How does a small protein hold onto a helical surface that is both charged and greasy? The target here, a four-helix bundle protein from the Bacteroidota/Chlorobiota group, poses that problem. Its site mixes tyrosine rings and low-lying glycine and alanine with long, positively charged arginines, so a binder has to match shape and charge together.

Target sequence: MNSFEDLEVWKHCRLYRIAIRETLKTFPREEKYLLIDQLARCSRSVTANIAEGHGRFHYADNLKFCRNARGSLNETLDHLICANDENIITTEKLNELRTSYENCFRLLNGYIAYLKTRLDQSKG

Starting minibinder, 63 residues: MTKIGRLITMIFEEGKEDYNTKIVLELVAKKHGISLKDAQDYIAESFFKVYQGEITLEELMNI

Co-folded model of the target and the binder:
Amino acid sequence: MNSFEDLEVWKHCRLYRIAIRETLKTFPREEKYLLIDQLARCSRSVTANIAEGHGRFHYADNLKFCRNARGSLNETLDHLICANDENIITTEKLNELRTSYENCFRLLNGYIAYLKTRLDQSKG
Amino acid sequence: MTKIGRLITMIFEEGKEDYNTKIVLELVAKKHGISLKDAQDYIAESFFKVYQGEITLEELMNI
Repeated sequence: MNSFEDLEVWKHCRLYRIAIRETLKTFPREEKYLLIDQLARCSRSVTANIAEGHGRFHYADNLKFCRNARGSLNETLDHLICANDENIITTEKLNELRTSYENCFRLLNGYIAYLKTRLDQSKG
Repeated sequence: MTKIGRLITMIFEEGKEDYNTKIVLELVAKKHGISLKDAQDYIAESFFKVYQGEITLEELMNI
């Protein structure tokens, strides 16, 4: 089956999203409508954009959604750094999540490069 | 590190595909003595293999 669920990038970004969700359980209640809300939204946006792009017929559309996913992925790291700056998470926890982020970022960049190459091929 | 390897690193580690995929394509075609169209197929398949875990990024950097 050619579901977005078969995409390695989606699978890894899903695991990252889950790790963020587990980490958010330890955040103070005053962050409910701040960092908790922001991280939940942007981490969900990563996998949602990958899935939506996969459903698009044209490489250009898929690529656009995956670039949006890359933007959301970068937002997750910024918010995690913010959480660390405010002593909400330890540097050890931040580095653990940063490693997961880096793997997701590398896989997403590979998928984007693949889509870009196919798009350029279709124009030639 | 080769020029191809540097450009591939920029793509995968920095998200710099817009300009660098075309340059990588041209360099790979020249290195292997193949058409740009054949290089496009080779590069696309190679990127696919990396993101699927079939080859490492290090292996890709040596194409």

All structures and binding changes here come from computation, with nothing measured in the lab.

In the starting model, the binder's first helix meets target R106, N109 and G110. The loop after it brings binder E17 and D18 up to the target's R67 and R70 region, while the third helix lies along the target from G110 to Q121. Each design adds one mutation to the running best, initially this starting sequence.

## G15Q

How does G15Q change binding to the target? It erodes predicted binding. Binder G15 sits in the loop, where its backbone hydrogen-bonds to target R70. With glutamine there, no reliable bound arrangement emerges. Glycine allows backbone shapes that other residues find costly, and this loop may need one.

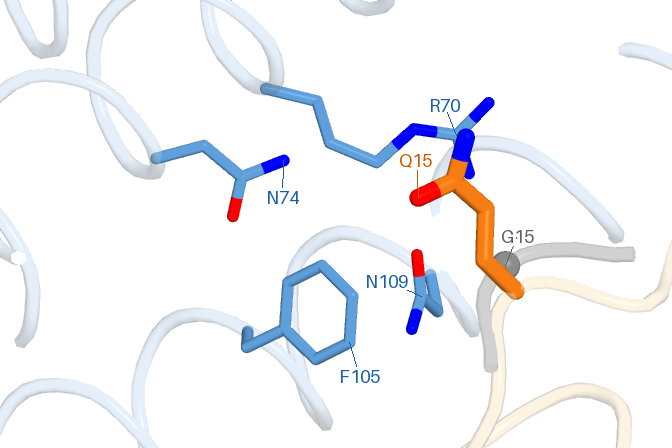
G15Q, with the old residue in gray, the new side chain in orange, and target R70, N74, F105 and N109 in blue. Here and below, any dashes link polar atoms that lie close in one sampled model; some don't hold up in repeat predictions, and the text doesn't count them.

## F12R

Where does F12R land relative to the running best? Far below it in predicted binding. In the binder's first helix, F12 rests against target R106 and G110 and makes a backbone hydrogen bond to N109. The arginine variant cannot be placed with confidence, plausibly because it puts a positive charge beside the target's own R106.

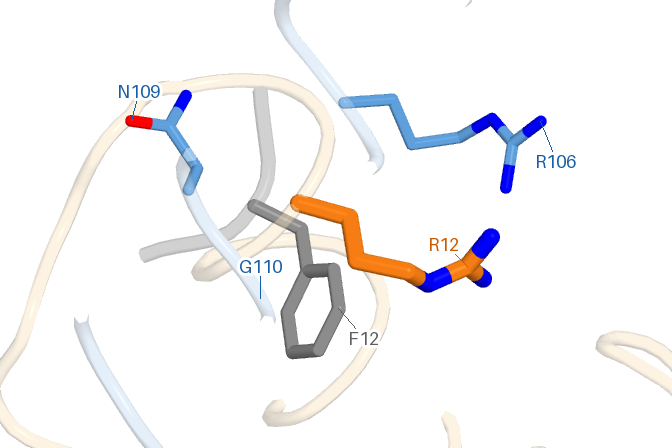
F12R alongside target R106, N109 and G110.

## G15Y

Would dropping G15Y mean missing a better binder? No, predicted binding declines steeply. Tyrosine puts a large ring where the binder's loop approaches target R70, and the resulting complex is too uncertain to read contacts from. Crowding or backbone strain could be responsible.

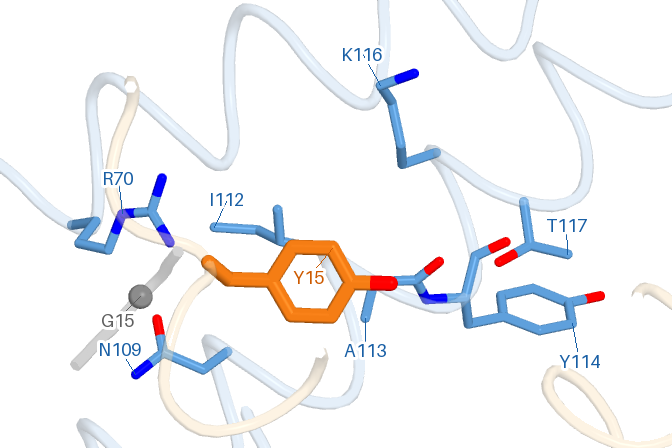
G15Y laid onto the earlier design's pose, with target residues including R70, N109, I112 and A113.

## F12Q

Does F12Q reduce how well the binder holds on? Yes, the predicted hold is much reduced. Glutamine replaces the ring that lay against target R106 and G110, and no dependable pose results. Since glutamine is neutral, charge repulsion cannot be the whole story here: the position seems to want a nonpolar side chain.

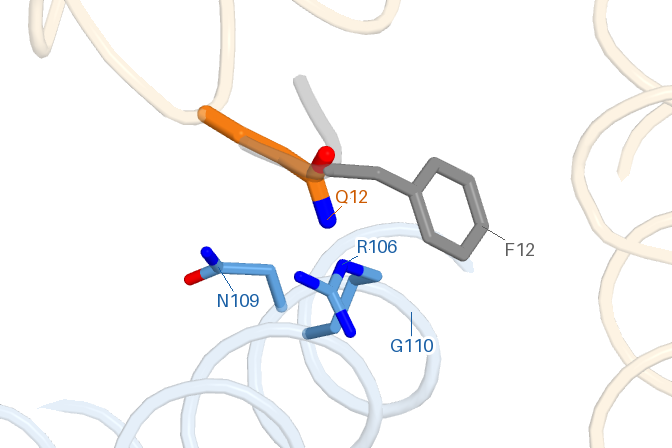
F12Q overlaid on the earlier design's pose, near target R106, N109 and G110.

## F47I

What is F47I likely to do to binding? Very little, by prediction. On the binder's third helix, isoleucine covers target A113 and Y114 as phenylalanine does, suggesting that a ring is optional. Elsewhere, binder G15 loses its bond to target R70 and binder L57 leaves target R106. The starting design remains the running best.

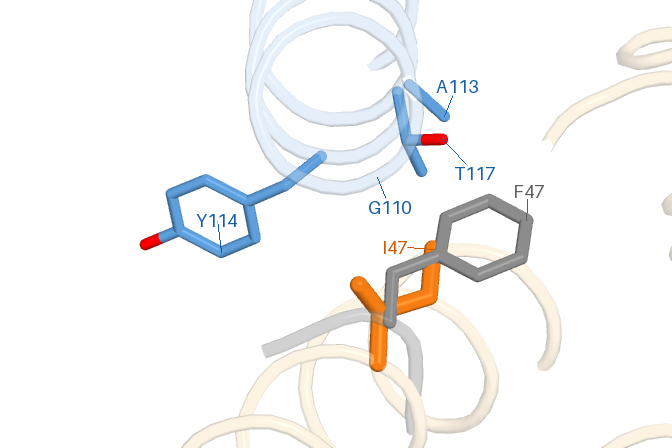
F47I with target G110, A113, Y114 and T117.

## G15D

What effect does G15D have on binding? It sharply weakens it in the model. An acid near target R70 might look attractive, but where glycine offered a backbone hydrogen bond, aspartate yields no convincing complex. Amide, aromatic and acidic replacements all do worse, which points to a need for glycine itself.

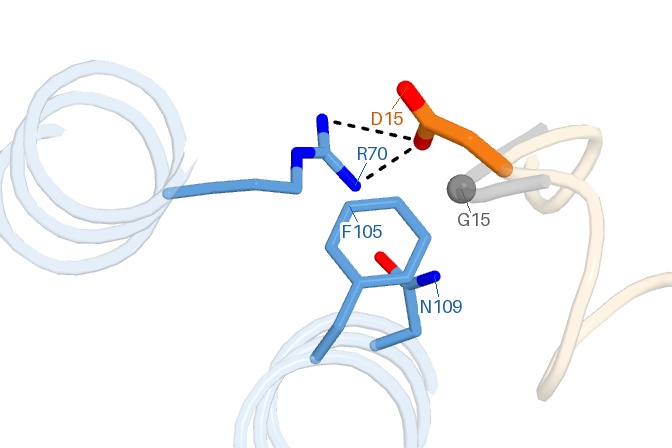
G15D near target R70, F105 and N109.

## E17Q

Where does E17Q rank against the running best? Its predicted binding falls below it. Binder E17, in the loop, forms salt bridges with target R67 and R70 and leans on I112, A113 and K116. Glutamine is nearly the same shape but uncharged, and the variant's placement becomes uncertain. The negative charge is probably what counts.

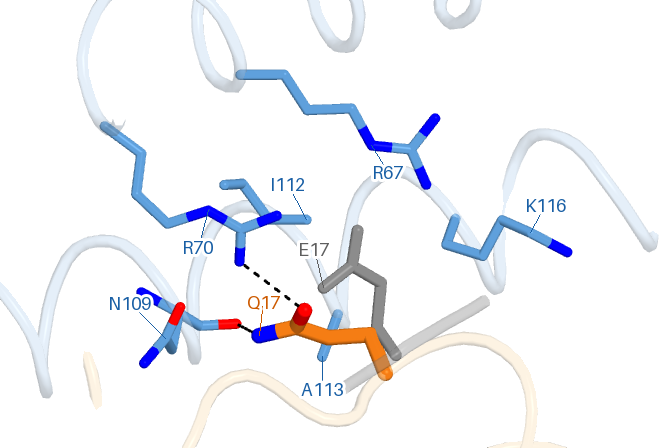
E17Q among target R67, R70, I112, A113 and K116.

## V50F

Would leaving out V50F mean missing a better binder? Yes, it is predicted to bind better, and it becomes the running best. Binder V50, in the third helix, only grazes target L107, and the phenylalanine makes no consistent target contact.

Elsewhere, binder Q40 gains a hydrogen bond to the backbone of target T117, while binder G15, A44 and L57 lose contacts with target R70, Y114 and R106, respectively. These shifts do not readily explain the gain.

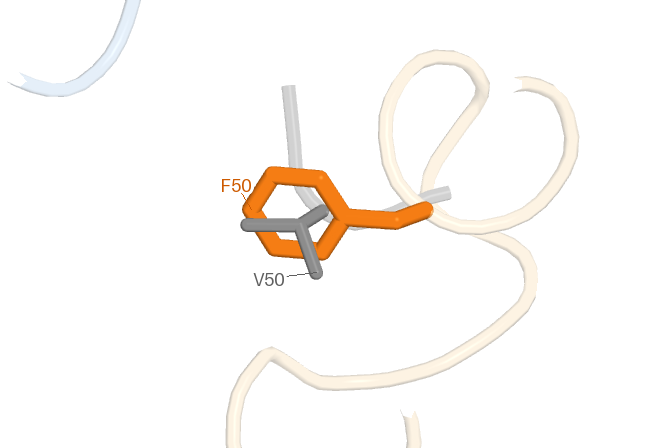
V50F, with no target residue close enough to be drawn.

## I43V

Does I43V loosen the binder's grip? Yes, the modelled grip is weaker than with V50F alone. Both side chains merely brush target T117 from the third helix, but binder Q40 loses its hydrogen bond to that residue's backbone. Removing one carbon may subtly alter how the helix sits.

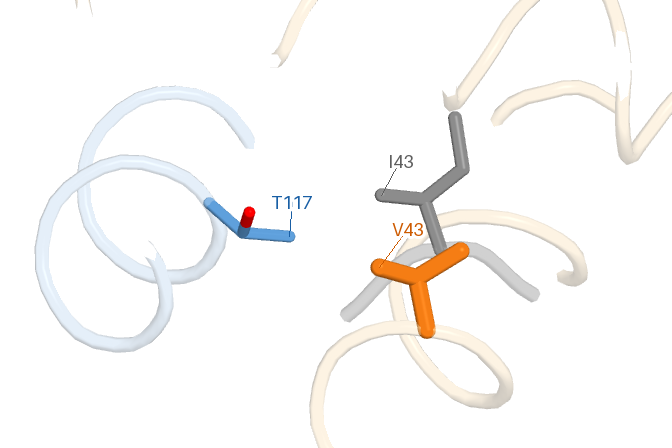
I43V beside target T117.

## Y51S

What should we expect from Y51S? Much stronger predicted binding, making V50F/Y51S the running best. Binder Y51, on the third helix, lies against target L7 and Y111, whereas serine nestles against G110 and Y111.

Binder D41 gains a salt bridge to target R118, binder A44 regains target Y114, and binder F50 now reaches target R106, although the bond from binder Q40 to target T117 goes. A smaller residue may let the whole helix seat better.

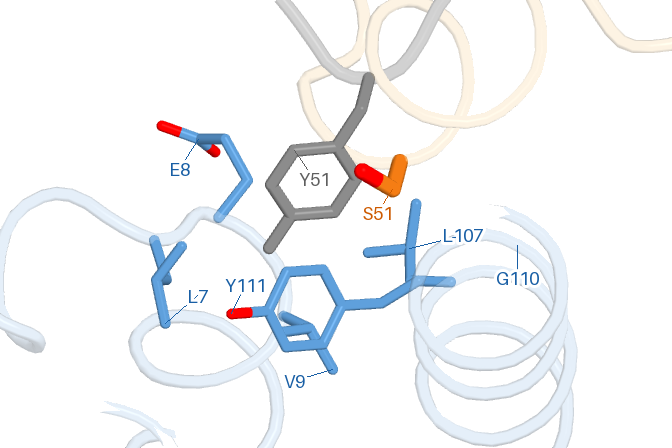
Y51S with target L7, L107, G110 and Y111.

## S51N

How does S51N alter binding? It leaves predicted binding about as it is, so serine stays. Asparagine trades target G110 for L107, keeps Y111 and hydrogen-bonds to its backbone. Binder I11 gains a backbone bond to target N109, but binder E13 and F50 stop packing against target R106. Either compact polar residue seems to suit the position.

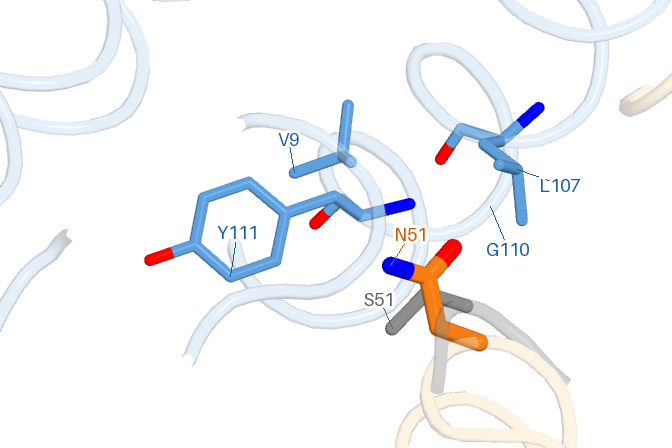
S51N with target V9, L107, G110 and Y111.

## I11F

Where does I11F fall relative to the running best? Below it, as computed. At this first-helix position, both residues only skim target N109 and A113. The ring adds no firm contact, while binder E13 loses packing against target R106 and binder E17 against target A113. Its bulk may nudge those neighbours out of place.

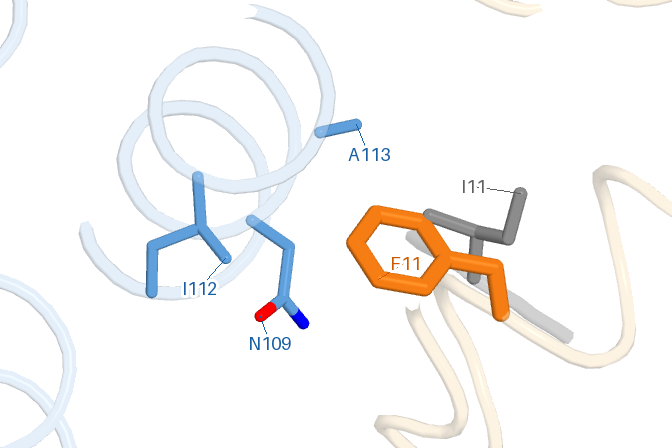
I11F near target N109, I112 and A113.

## A44E

Would skipping A44E cost us a better binder? No, predicted binding drops a long way. Binder A44 tucks against target Y114, T117 and R118 from the third helix. Glutamate loses the T117 contact and forms a salt bridge to R118, but binder D41 loses its own bridge to that arginine. Although binder Q40 regains its bond to target T117, the spot seems too tight for a long, charged side chain.

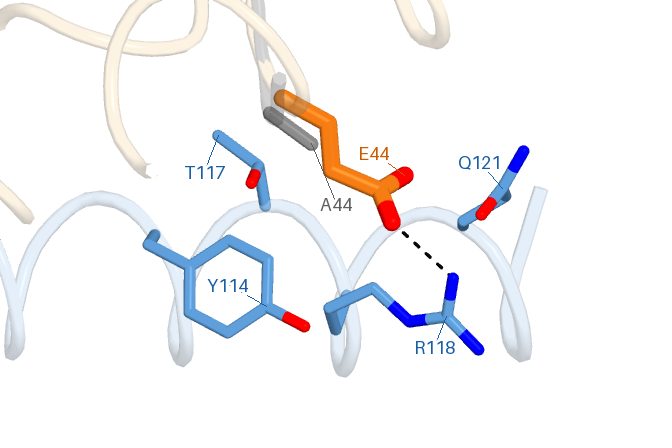
A44E among target Y114, T117, R118 and Q121.

## F48W

Does F48W weaken the hold on the target? No, the predicted hold is about the same, and phenylalanine stays. Binder F48, in the third helix, touches target Y114, and tryptophan reaches L7 and Y111 as well. Binder F50 picks up target L107, but binder E17, S51 and Q52 lose contacts with target A113, G110 and D6, respectively. Gains and losses appear to cancel.

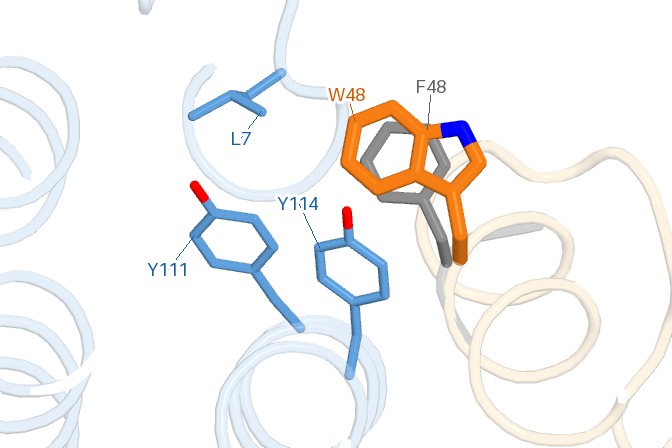
F48W with target L7, Y111 and Y114.

## F47V

What is the likely effect of F47V? Greatly diminished binding, according to the prediction. Valine still meets target A113 and Y114, but the binder's loop changes: E17 loses its packing against target I112 and A113 while gaining a backbone bond to K116, and binder D18 loses its salt bridge to target R67. Isoleucine was tolerated in an earlier background, so valine may be just too small.

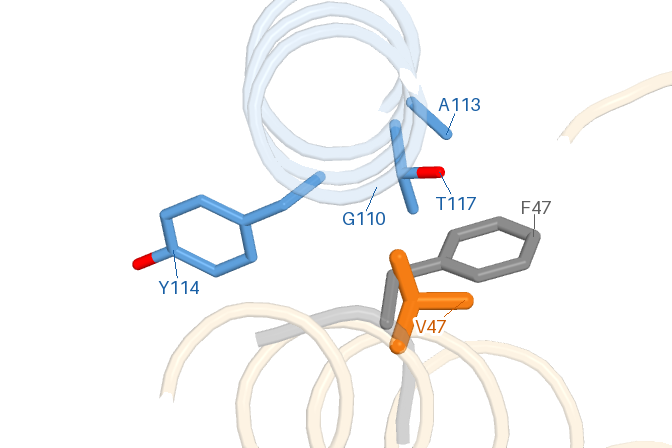
F47V facing target G110, A113, Y114 and T117.

## A44P

How does A44P affect binding? It severely erodes predicted binding. Alanine's fit against target Y114, T117 and R118 gives way to a complex that cannot be modelled reliably. Proline lacks the backbone NH that helical hydrogen bonding requires, so it probably distorts the binder's third helix.

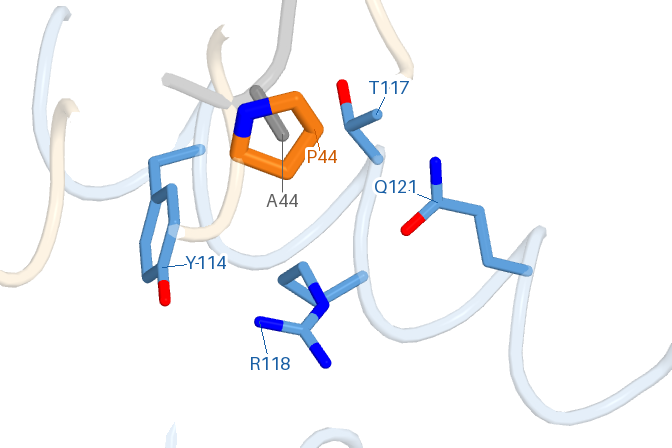
A44P with target Y114, T117, R118 and Q121.

## F12I

Where does F12I stand against the running best? Far above it in predicted binding, so F12I/V50F/Y51S is carried forward. Just before this mutation, binder F12 touches target G110. Isoleucine rests on target R106 instead and keeps the backbone bond to N109, while binder F48 gains target Y111. Given the arginine and glutamine results, nonpolar character seems important here, with a compact branched shape fitting better than a ring.

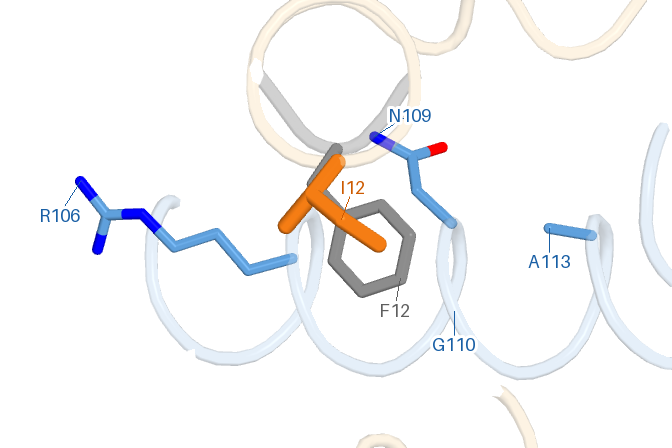
F12I beside target R106, N109, G110 and A113.

## E13Q

Would passing over E13Q mean losing a better binder? No, it is predicted to bind about the same, and glutamate stays. Binder E13, in the first helix, lies against target R106 and forms a salt bridge with it, while glutamine makes only glancing contact with target F105, R106 and N109. That bridge apparently adds little, perhaps because water competes for both charges.

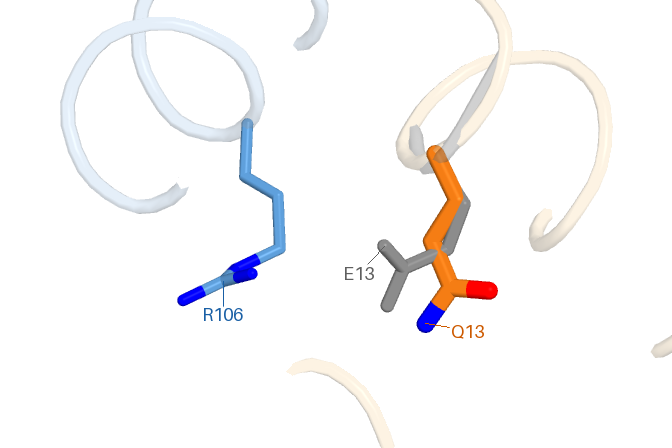
E13Q next to target R106.

## F47W

Does F47W reduce the binder's hold? No, the computed hold is essentially unaffected, and the running best is unchanged. Tryptophan keeps the contacts with target A113 and Y114 and adds a hydrogen bond to T117, while binder E17 slips off target A113. There seems to be room for a larger ring, but no reward for it.

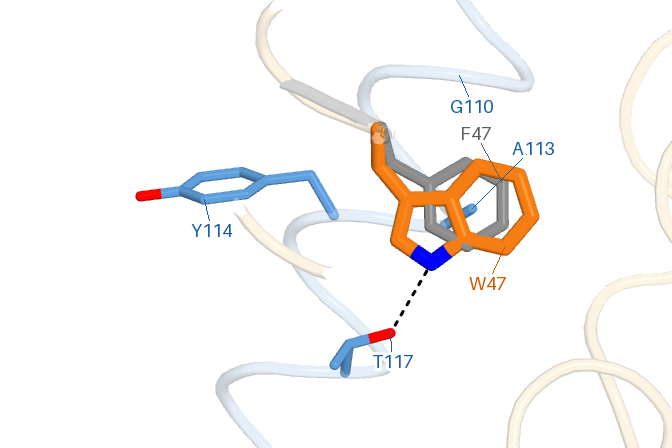
F47W against target G110, A113, Y114 and T117.

## What this target wants

The best design overall is F12I/V50F/Y51S, which ranks far above the start in predicted binding and has a confidently modelled interface.

Final sequence: MTKIGRLITMIIEEGKEDYNTKIVLELVAKKHGISLKDAQDYIAESFFKFSQGEITLEELMNI

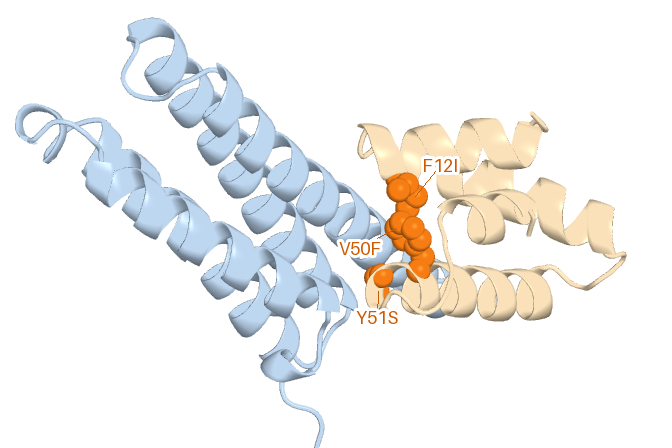
The whole final complex, with the target in pale blue, the binder in pale orange, and side chains that differ from the start as orange spheres.

In the binder's first helix and loop, the predictions favor a nonpolar residue at 12, with isoleucine against target R106 the best of those tried. They favor glycine at 15 and glutamate at 17, which pairs with target R67 and R70. Salt bridges are not equally valuable: removing the charge of binder E17 hurts predicted binding, whereas removing that of E13 hardly matters. Binder D18 and D41 also pair with target R67 and R118, though neither is tested directly.

Along the binder's third helix, the predictions favor a pattern of small and large side chains. Alanine suits 44, against target Y114, T117 and R118. Binder position 47 takes a substantial hydrophobic residue (phenylalanine, isoleucine or tryptophan) over target A113 and Y114, and position 48 takes phenylalanine or tryptophan. Phenylalanine does better than valine at 50, and a compact polar residue, serine or asparagine, suits 51 beside target Y111.

The binder changes they disfavor are arginine or glutamine at 12, a side chain at 15, a neutral amide at 17, glutamate or proline at 44, and shrinking 47 to valine. Even positions 11 and 43, which scarcely reach the target, are predicted to do better left as isoleucine.